# Substitutions in a minibinder against a peptidase A2 domain-containing protein

The target is a peptidase A2 domain-containing protein from the Rhizobium/Agrobacterium group, and the sequence used may be one domain of it. The binding site is a stretch of β-strand and the loops beside it. Every structure and binding effect described here is computed, not measured.

Target sequence: MTDIVLPIRWIDHARKENADHFWGHPCVKASVGAVGKNPTLDPFSDINALVDSGCQMCMIDPAIPEHLGIKPHRFSVSRGNTGTIEGQRVFDIAIFFSEIGKVFSVEMMETPIHDGDPFSVILGRSFLLSWDIHLLAHPSVSKLVLPQGRAYDSQRNSI

Starting design: SEARRRAEEVAEEVIREVARAVEVSPRQRRALRAFLLAIILFAQAAAESGDSSGRYRYQLSEDITLDIEVQVDRRGNITVDVTINERN

Predicted complex (target, then binder):
């Protein structure tokens, strides 16, 4: 059993890999679908997933679960004294990384993502904490590394 | 009353979100609304002496249960978290 290495690509607003990391977003190539479905036989949406250690939770553009018919796993409704009601839906998403042939179940909070952004999913610390994150200067290759023997902790990712 | 009106608004929004995720009959909607109103009003009353929270398991149908957490703080802010559990 060897380390699992997932390449990070720096993708600019034209959805091209960009050697100038200032203009690029550190993304991993993935597809997303309903938990329990087969990513090669069932409908999955190809996306770029942003690697964002500044974000606590993973997030997904709600257009994706809507298109795929994925229903929310849980939600929160809040009302402050000023009368504003806010809702937040959370989906249980299968994310498939074809480059390593692995699928993971990840809770993702809905968040609208700008159409011009080259990503539709944000991977936050709830997913990333199992991985060593290598954001490396050009020409070194940035990557996520799951070291041999480290377990993916799905309980940490369920918030 | 104002507290009741707030509780009714939250209960209705929770029901709308449940109905988006699973099928809810008119009878189930009325029962769930009554349950939600009761637990939110209870939490509001308990919050008069400090922040309040309660956890509940509600059987919506034979195959669907809801895990519901209600929180009301001293200022009267209401949060309801719902997890939908479906049985195959």
């Amino acid at each position: 059993m060897t380390d699992i290495v997932l390449p990070i690509r720096w993708i600019d607003h034209a959805r091209k890999e960009n050697a100038d990391h200032f203009w690029g977003h550190p993304c991993v190539k993935a597809s997303v679908g309903a938990v329990g479905k087969n990513p090669t036989l069932d409908p999955f949406s190809d996306i770029n997933a942003l690697v964002d250690s500044g974000c606590q939770m993973c997030m997904i553009d709600p257009a994706i679960p809507e298109h795929l018919g994925i229903k929310p796993h849980r939600f929160s409704v809040s009302r402050g004294n000023t009368g504003t009601i806010e809702g937040q839906r959370v989906f249980d998403i299968a994310i498939f990384f074809s480059e390593i042939g692995k699928v993971f179940s990840v809770e993702m909070m809905e968040t609208p993502i700008h159409d011009g952004d080259p990503f539709s999913v944000i991977l936050g610390r709830s997913f990333l904490l199992s991985w060593d994150i290598h954001l490396l200067a050009h020409p070194s290759v940035s990557k996520l590394v799951l070291p041999q023997g480290r377990a993916y902790d799905s309980q940490r990712n369920s918030i | 009353s104002e507290a009741r009106r707030r509780a009714e608004e939250v209960a209705e929004e929770v029901i709308r979100e449940v109905a988006r995720a699973v099928e809810v009959s008119p009878r189930q909607r009325r029962a769930l609304r009554a349950f939600l109103l009761a637990i939110i009003l209870f939490a509001q009353a308990a919050a008069e002496s400090g922040d309040s929270s309660g956890r509940y398991r509600y059987q919506l149908s034979e195959d669907i249960t809801l895990d519901i957490e209600v929180q009301v703080d001293r200022r009267g802010n209401i949060t309801v978290d719902v997890t939908i559990n479906e049985r195959n």

The site runs from target Lys71 to Arg89. The 88-residue binder pairs its third strand with the target through backbone hydrogen bonds from Ile78, Val80, Val82 and Ile84 to target Arg79, Val77, Phe75 and His73, respectively. Its first helix lies over target Phe75, Val77 and Ile85, with target Arg79 and Arg89 at either end.

## Arg20Glu

Relative to the starting design, Arg20Glu is predicted to bind better. Binder Arg20, on the first helix, sits close to target Arg89, a like charge. Glu20 only grazes target Lys71 and Arg89, and binder Thr79 loses its hydrogen bond to target Ser78. Since the new contacts are so light, the gain probably comes from relieving repulsion. This mutant becomes the best design so far.

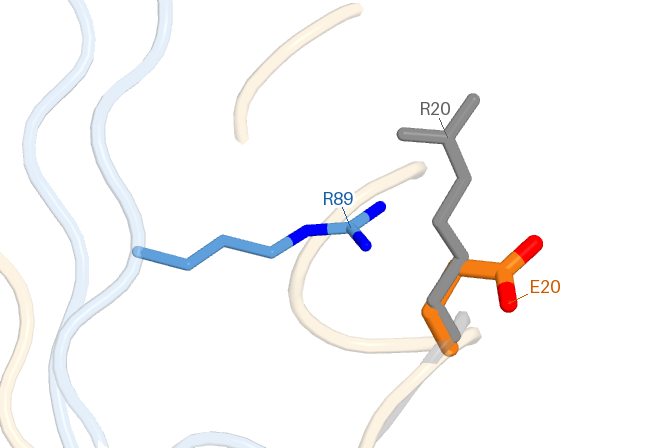
Arg20Glu beside target Arg89, with the old side chain in gray, the new one in orange and target residues in blue. Only one of the repeated predictions is pictured each time, with dashes for its possible hydrogen bonds; the text goes by what most predictions agree on, which may be fewer bonds.

## Glu13Asp and Arg75Lys

For Glu13Asp with Arg75Lys, the prediction is weaker binding than the best design so far. On the helix, Glu13 rests against target Val77 and Ile85, whereas the shorter Asp13 reaches only Val77. In a binder loop, Lys75 makes a backbone hydrogen bond to target Asn81, which Arg75 only brushes. Reduced coverage of the hydrophobic surface may explain the loss, although the two substitutions are not separated. Neither is kept.

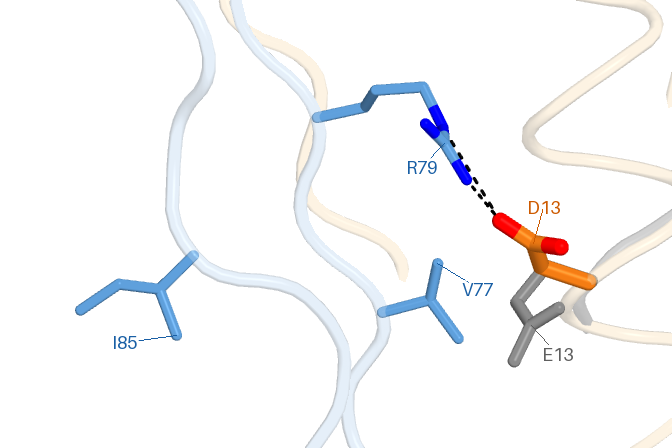
Glu13Asp with target Val77, Arg79 and Ile85.

## Glu17Lys

Glu17Lys probably makes a worse binder in the model. Binder Glu17 lies against target Phe75 and, in the best design so far, forms a salt bridge with target Arg89. Lys17 keeps the Phe75 contact and adds target Gly87, but cannot pair with the arginine. Placing a positive charge near Arg89 is the likely cost, and the substitution is dropped.

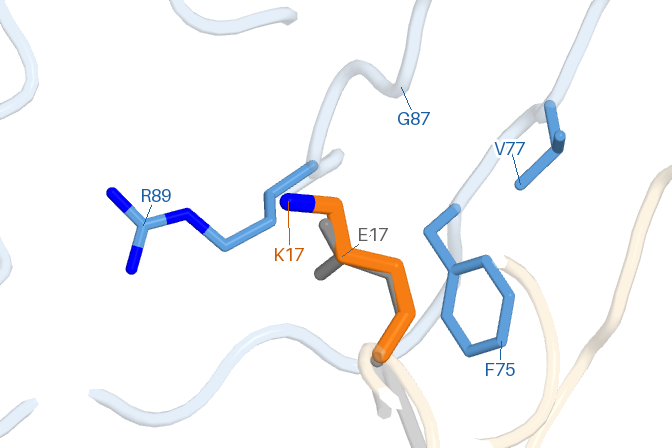
Glu17Lys with target Phe75, Val77, Gly87 and Arg89.

## Val10Phe

The binder with Val10Phe is expected to be comparable to the best design so far. Val10, on the helix, contacts target Arg79, and the larger phenylalanine ring also reaches target Val77, Ser78 and Ile85. The position evidently has room for an aromatic group, but the contacts do not explain why the wider coverage brings no benefit. Val10 stays.

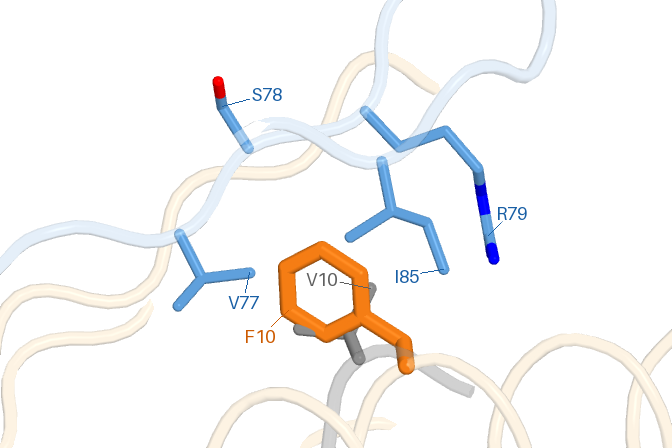
Val10Phe with target Val77, Ser78, Arg79 and Ile85.

## Arg6Lys, Glu9Ser and Val14Ile

Relative to the best design so far, the combination of Arg6Lys, Glu9Ser and Val14Ile is predicted to bind worse. All three lie on the helix. Lys6 leans on target Arg79, as Arg6 does, and adds a hydrogen bond to target Asn81. Ser9 replaces the salt bridge between Glu9 and Arg79 with a hydrogen bond, while Ile14 meets target Phe75 and Val77 just as valine does. The short serine may partner Arg79 less well, or isoleucine may crowd its site, but neither is isolated. The mutant is set aside.

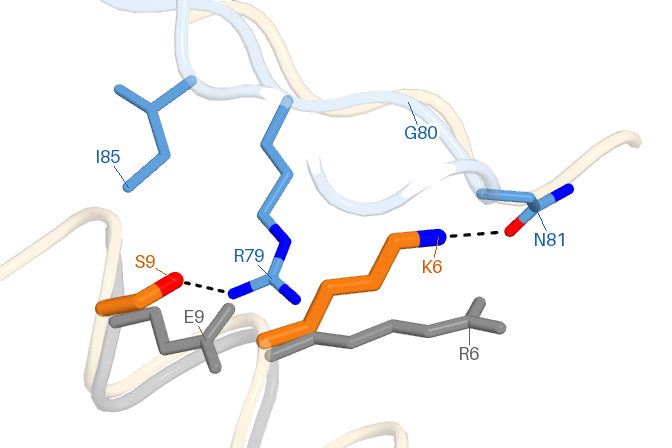
Arg6Lys and Glu9Ser with target Arg79, Gly80, Asn81 and Ile85.

## Asn77Gln and Ile78Leu

For Asn77Gln with Ile78Leu, the computed result is no appreciable difference. Asn77, on the pairing strand, contacts target Gly80 and hydrogen-bonds to the backbone of target Asn81, whereas Gln77 only skims target Ser78 to Gly80. Leu78 retains the backbone pairing of Ile78 with target Arg79. This end of the strand seems to tolerate conservative changes while that pairing holds. Neither substitution is carried forward.

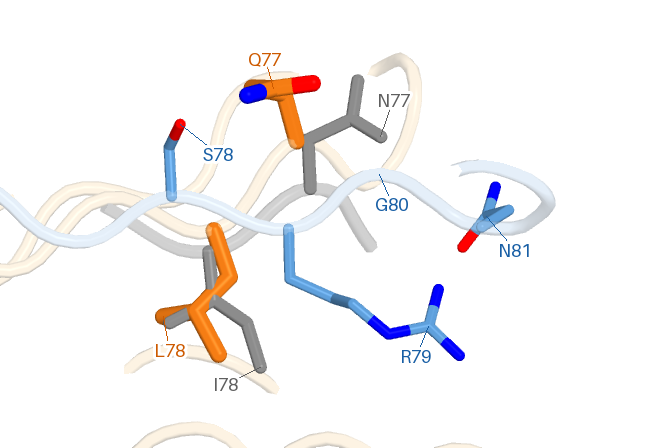
Asn77Gln and Ile78Leu with target Ser78, Arg79, Gly80 and Asn81.

## Arg75Tyr, Val82Thr and Ile84Thr

Arg75Tyr, Val82Thr and Ile84Thr together give a binder predicted to be far worse. The mutant cannot be placed reliably on the target, so its contacts are unknown. Beforehand, binder Arg75 has only a glancing contact with target Asn81, while Val82 and Ile84 pair with the target backbone and both press against target Phe75. Threonine suits a β-strand but brings a hydroxyl to these nonpolar contacts, which may destabilize the interface. All three are discarded.

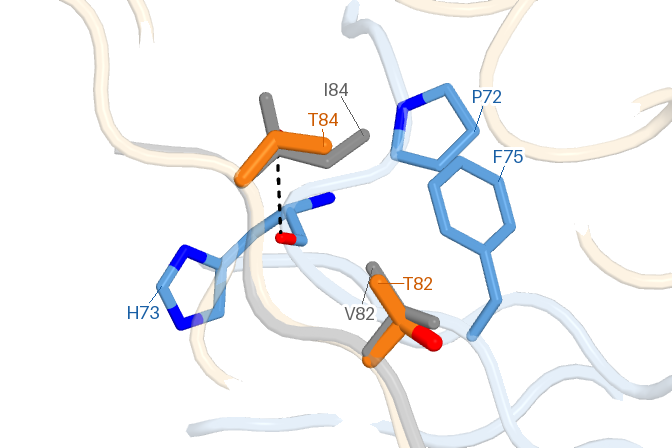
Val82Thr and Ile84Thr with target Pro72, His73 and Phe75.

## Val82Tyr

The binder with Val82Tyr is expected to be weaker than the best design so far. Like valine, Tyr82 pairs with the backbone of target Phe75 and touches its side chain. However, binder Val14 and Glu17 both lose contact with Phe75, and Glu17 loses its salt bridge to target Arg89. The bulky ring probably comes between the helix and the target, a cost that a new salt bridge from binder Asp81 to target Arg74 does not offset. Val82 is retained.

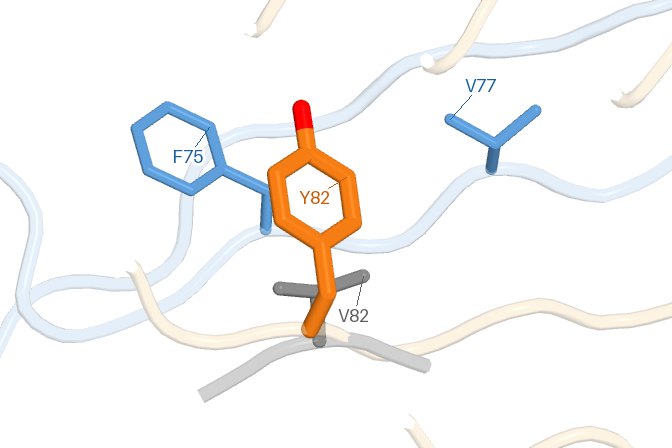
Val82Tyr with target Phe75 and Val77.

## Arg75Tyr

Relative to the best design so far, Arg75Tyr alone is predicted to bind about the same. The loop residue goes from a faint contact with target Asn81 to a backbone hydrogen bond, which needs no particular side chain. This result suggests that the large loss in the earlier mutant containing Tyr75 comes from one or both threonines at binder positions 82 and 84. Arg75 stays.

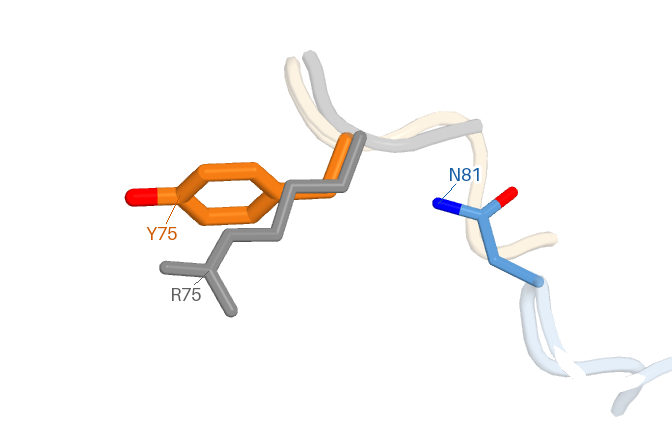
Arg75Tyr beside target Asn81.

## Glu17Met and Val18Thr

For Glu17Met with Val18Thr, the prediction is better binding. Met17 gives up the glutamate's salt bridge to target Arg89 and lies against target Phe75 and Gly87. Next to it on the helix, Thr18 touches Phe75 more lightly than Val18 does. A flexible, nonpolar methionine plausibly suits the aromatic ring, although its effect is not separated from that of Thr18.

Lys17 contacts the same target residues and also lacks the salt bridge, which suggests that its positive charge is the liability in that mutant. The design with Met17 and Thr18 becomes the best so far.

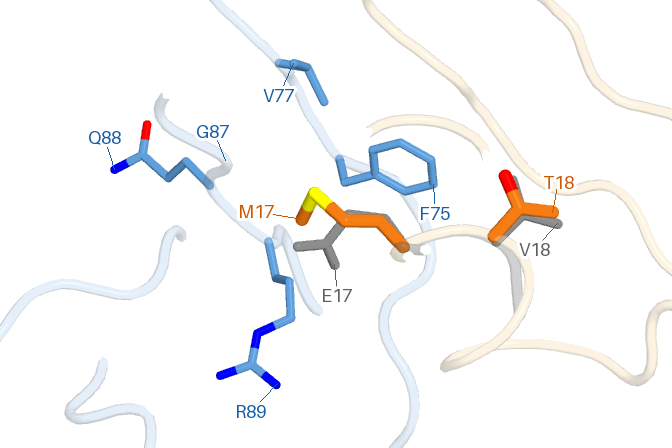
Glu17Met and Val18Thr with target Phe75, Val77, Gly87, Gln88 and Arg89.

## Arg6Trp and Val14Tyr

Arg6Trp with Val14Tyr probably makes a far worse binder, and the model finds no dependable bound arrangement. Before the change, binder Arg6 lies against target Arg79, and Val14 sits on target Phe75 and Val77. Two large aromatic groups on this face may keep the helix from seating, but the loss cannot be assigned to either one. Both are dropped.

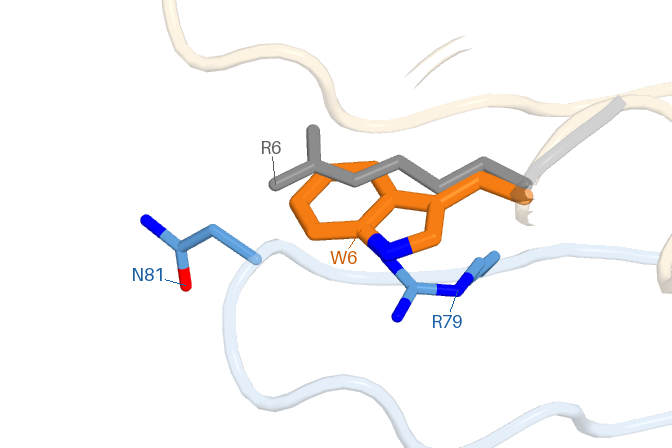
Arg6Trp with target Arg79 and Asn81.

## Glu2Arg and Val14Glu

The binder with Glu2Arg and Val14Glu is expected to be far weaker than the best design so far. Glu2, at the start of the helix, is only marginally in contact with target Arg79, and Arg2 has no persistent partner. Glu14 keeps valine's contact with target Val77 but loses Phe75. Binder Val82 also loses its side-chain contact with Phe75, and binder Ala21 moves from target Pro72 to Phe75.

A carboxylate in this hydrophobic cluster is the likelier cause, given how peripheral position 2 is, though it is not tested alone. The mutant is not kept.

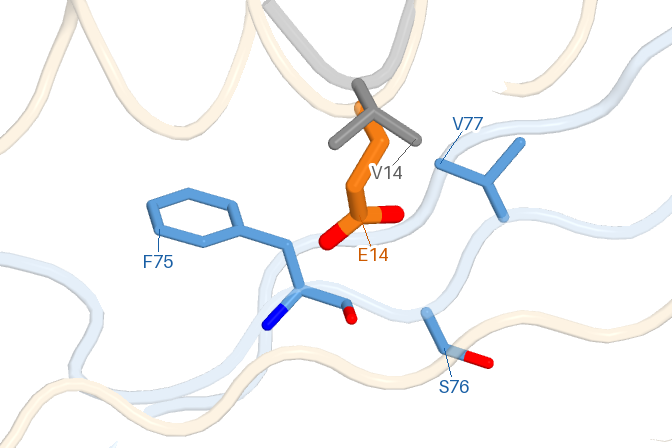
Val14Glu with target Phe75, Ser76 and Val77.

## Arg6Tyr, Glu20Asp and Ala21Gly

Relative to the best design so far, the mutant with Arg6Tyr, Glu20Asp and Ala21Gly is predicted to bind worse. Tyr6 stays against target Arg79 without the like charge of Arg6, and Asp20 forms a salt bridge with target Arg89, which Glu20 only approaches. Both changes look favorable. However, Gly21 loses alanine's contact with target Pro72 and merely grazes target Lys71. That loss, along with glycine's tendency to loosen a helix, may outweigh the improved charges. None of the three is carried forward.

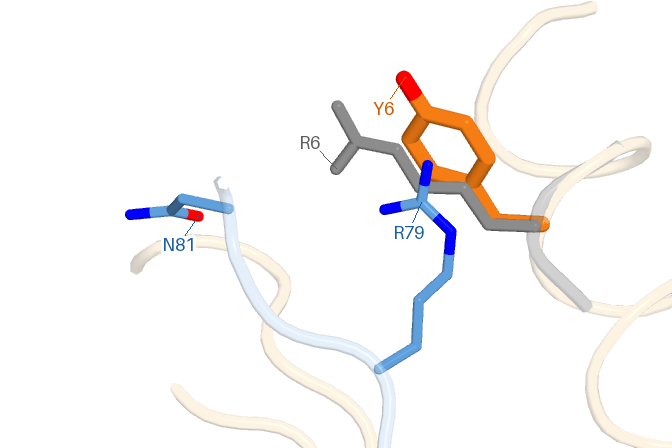
Arg6Tyr with target Arg79 and Asn81.

## Ile84His

For Ile84His, the computed result is weaker binding. His84 keeps the strand's backbone pairing with target His73, rests against that residue and adds a hydrogen bond to its backbone. It gives up isoleucine's contact with target Phe75, and binder Ala21 loses target Pro72. The added polar interaction seems a poor exchange for nonpolar contact with Phe75, so Ile84 stays.

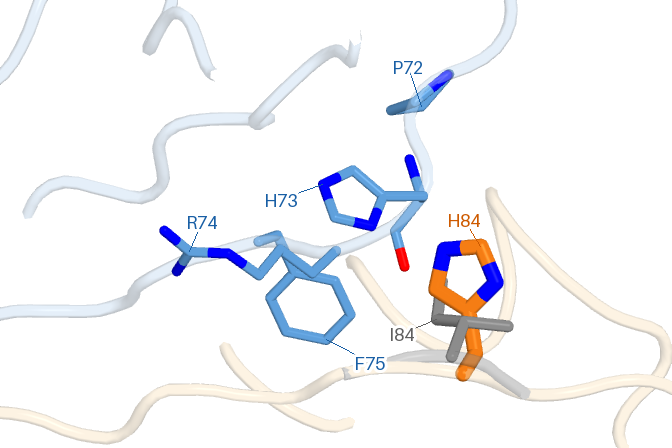
Ile84His with target Pro72, His73, Arg74 and Phe75.

## Glu9Gln

Glu9Gln is probably a neutral change in the model. Binder Glu9 forms a salt bridge with target Arg79 and contacts target Ile85. Gln9 keeps the Ile85 contact and hydrogen-bonds to Arg79. A polar side chain of this length appears sufficient without a charge, so loss of charge alone is unlikely to explain the earlier mutant containing Ser9. Glu9 is retained.

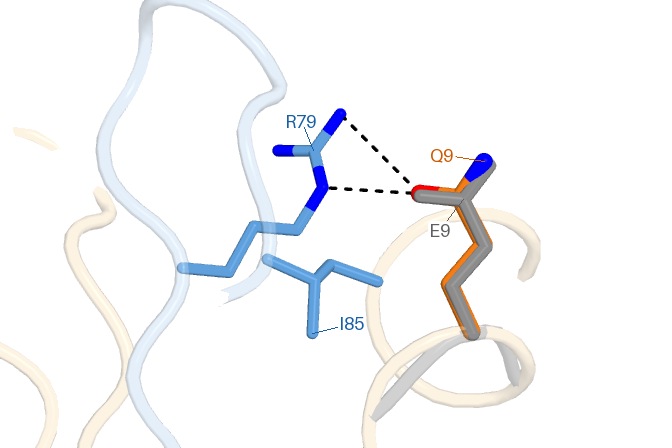
Glu9Gln with target Arg79 and Ile85.

## Arg6Glu, Phe42Leu and Thr83Asp

The binder with Arg6Glu, Phe42Leu and Thr83Asp is expected to be stronger than the best design so far. Glu6 remains against target Arg79 and turns a like-charge encounter into a salt bridge. Position 42, on the second helix, has no lasting target contact with either side chain. On the pairing strand, Asp83 touches target Arg74 as Thr83 does, adding a complementary charge but no salt bridge. The reversal at position 6 is the most direct explanation, although the other two may contribute. All three are kept.

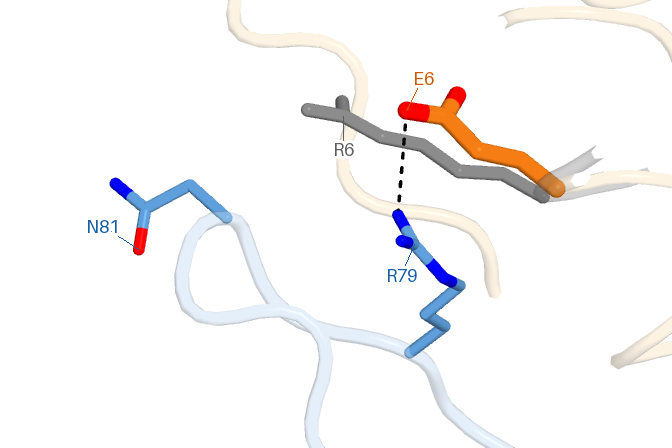
Arg6Glu with target Arg79 and Asn81.

## The final design

The best design overall carries Arg6Glu, Glu17Met, Val18Thr, Arg20Glu, Phe42Leu and Thr83Asp. It is predicted to bind far better than the starting design, and its interface is modelled with confidence. In this complex, binder Glu20 forms a salt bridge with target Arg89, and Met17 extends across target Phe75, Gly87, Gln88 and Arg89.

Final sequence: SEARREAEEVAEEVIRMTAEAVEVSPRQRRALRAFLLAIILLAQAAAESGDSSGRYRYQLSEDITLDIEVQVDRRGNITVDVDINERN

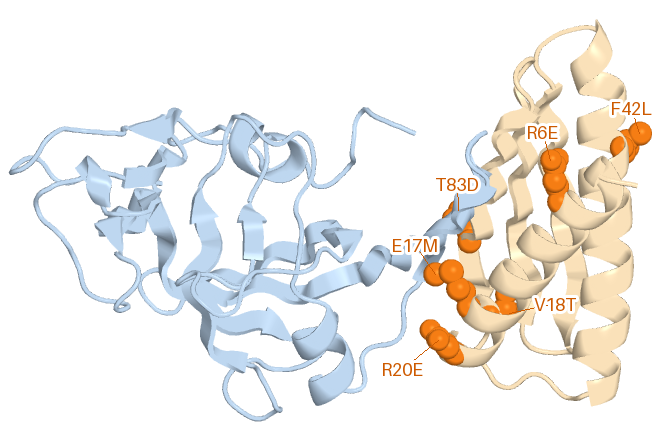
The whole final complex, with the target in pale blue, the binder in pale orange and side chains that differ from the start as orange spheres.

## What the target wants from a binder

The predictions favor a strand paired with the target backbone through binder positions 78, 80, 82 and 84, together with a hydrophobic cluster around target Phe75 and Val77. That cluster is best served by compact aliphatic side chains at binder positions 14, 82 and 84, with Met17 and Thr18 alongside. Designs that put polar, charged or bulky aromatic residues at 14, 82 or 84 are predicted to bind worse, even when they gain a hydrogen bond or salt bridge. Glu13 reaching target Ile85 and Ala21 meeting target Pro72 also appear worth preserving, although neither is tested alone.

Around the cluster, the predictions favor acidic or neutral partners for the target's arginines: glutamate at binder position 6 and glutamate or glutamine at 9 for Arg79, and glutamate at 20 for Arg89. Positive charge is best avoided at 17 and 20, and probably at 6. Binder positions 10, 75, 77 and 78 accept some variation with no predicted gain.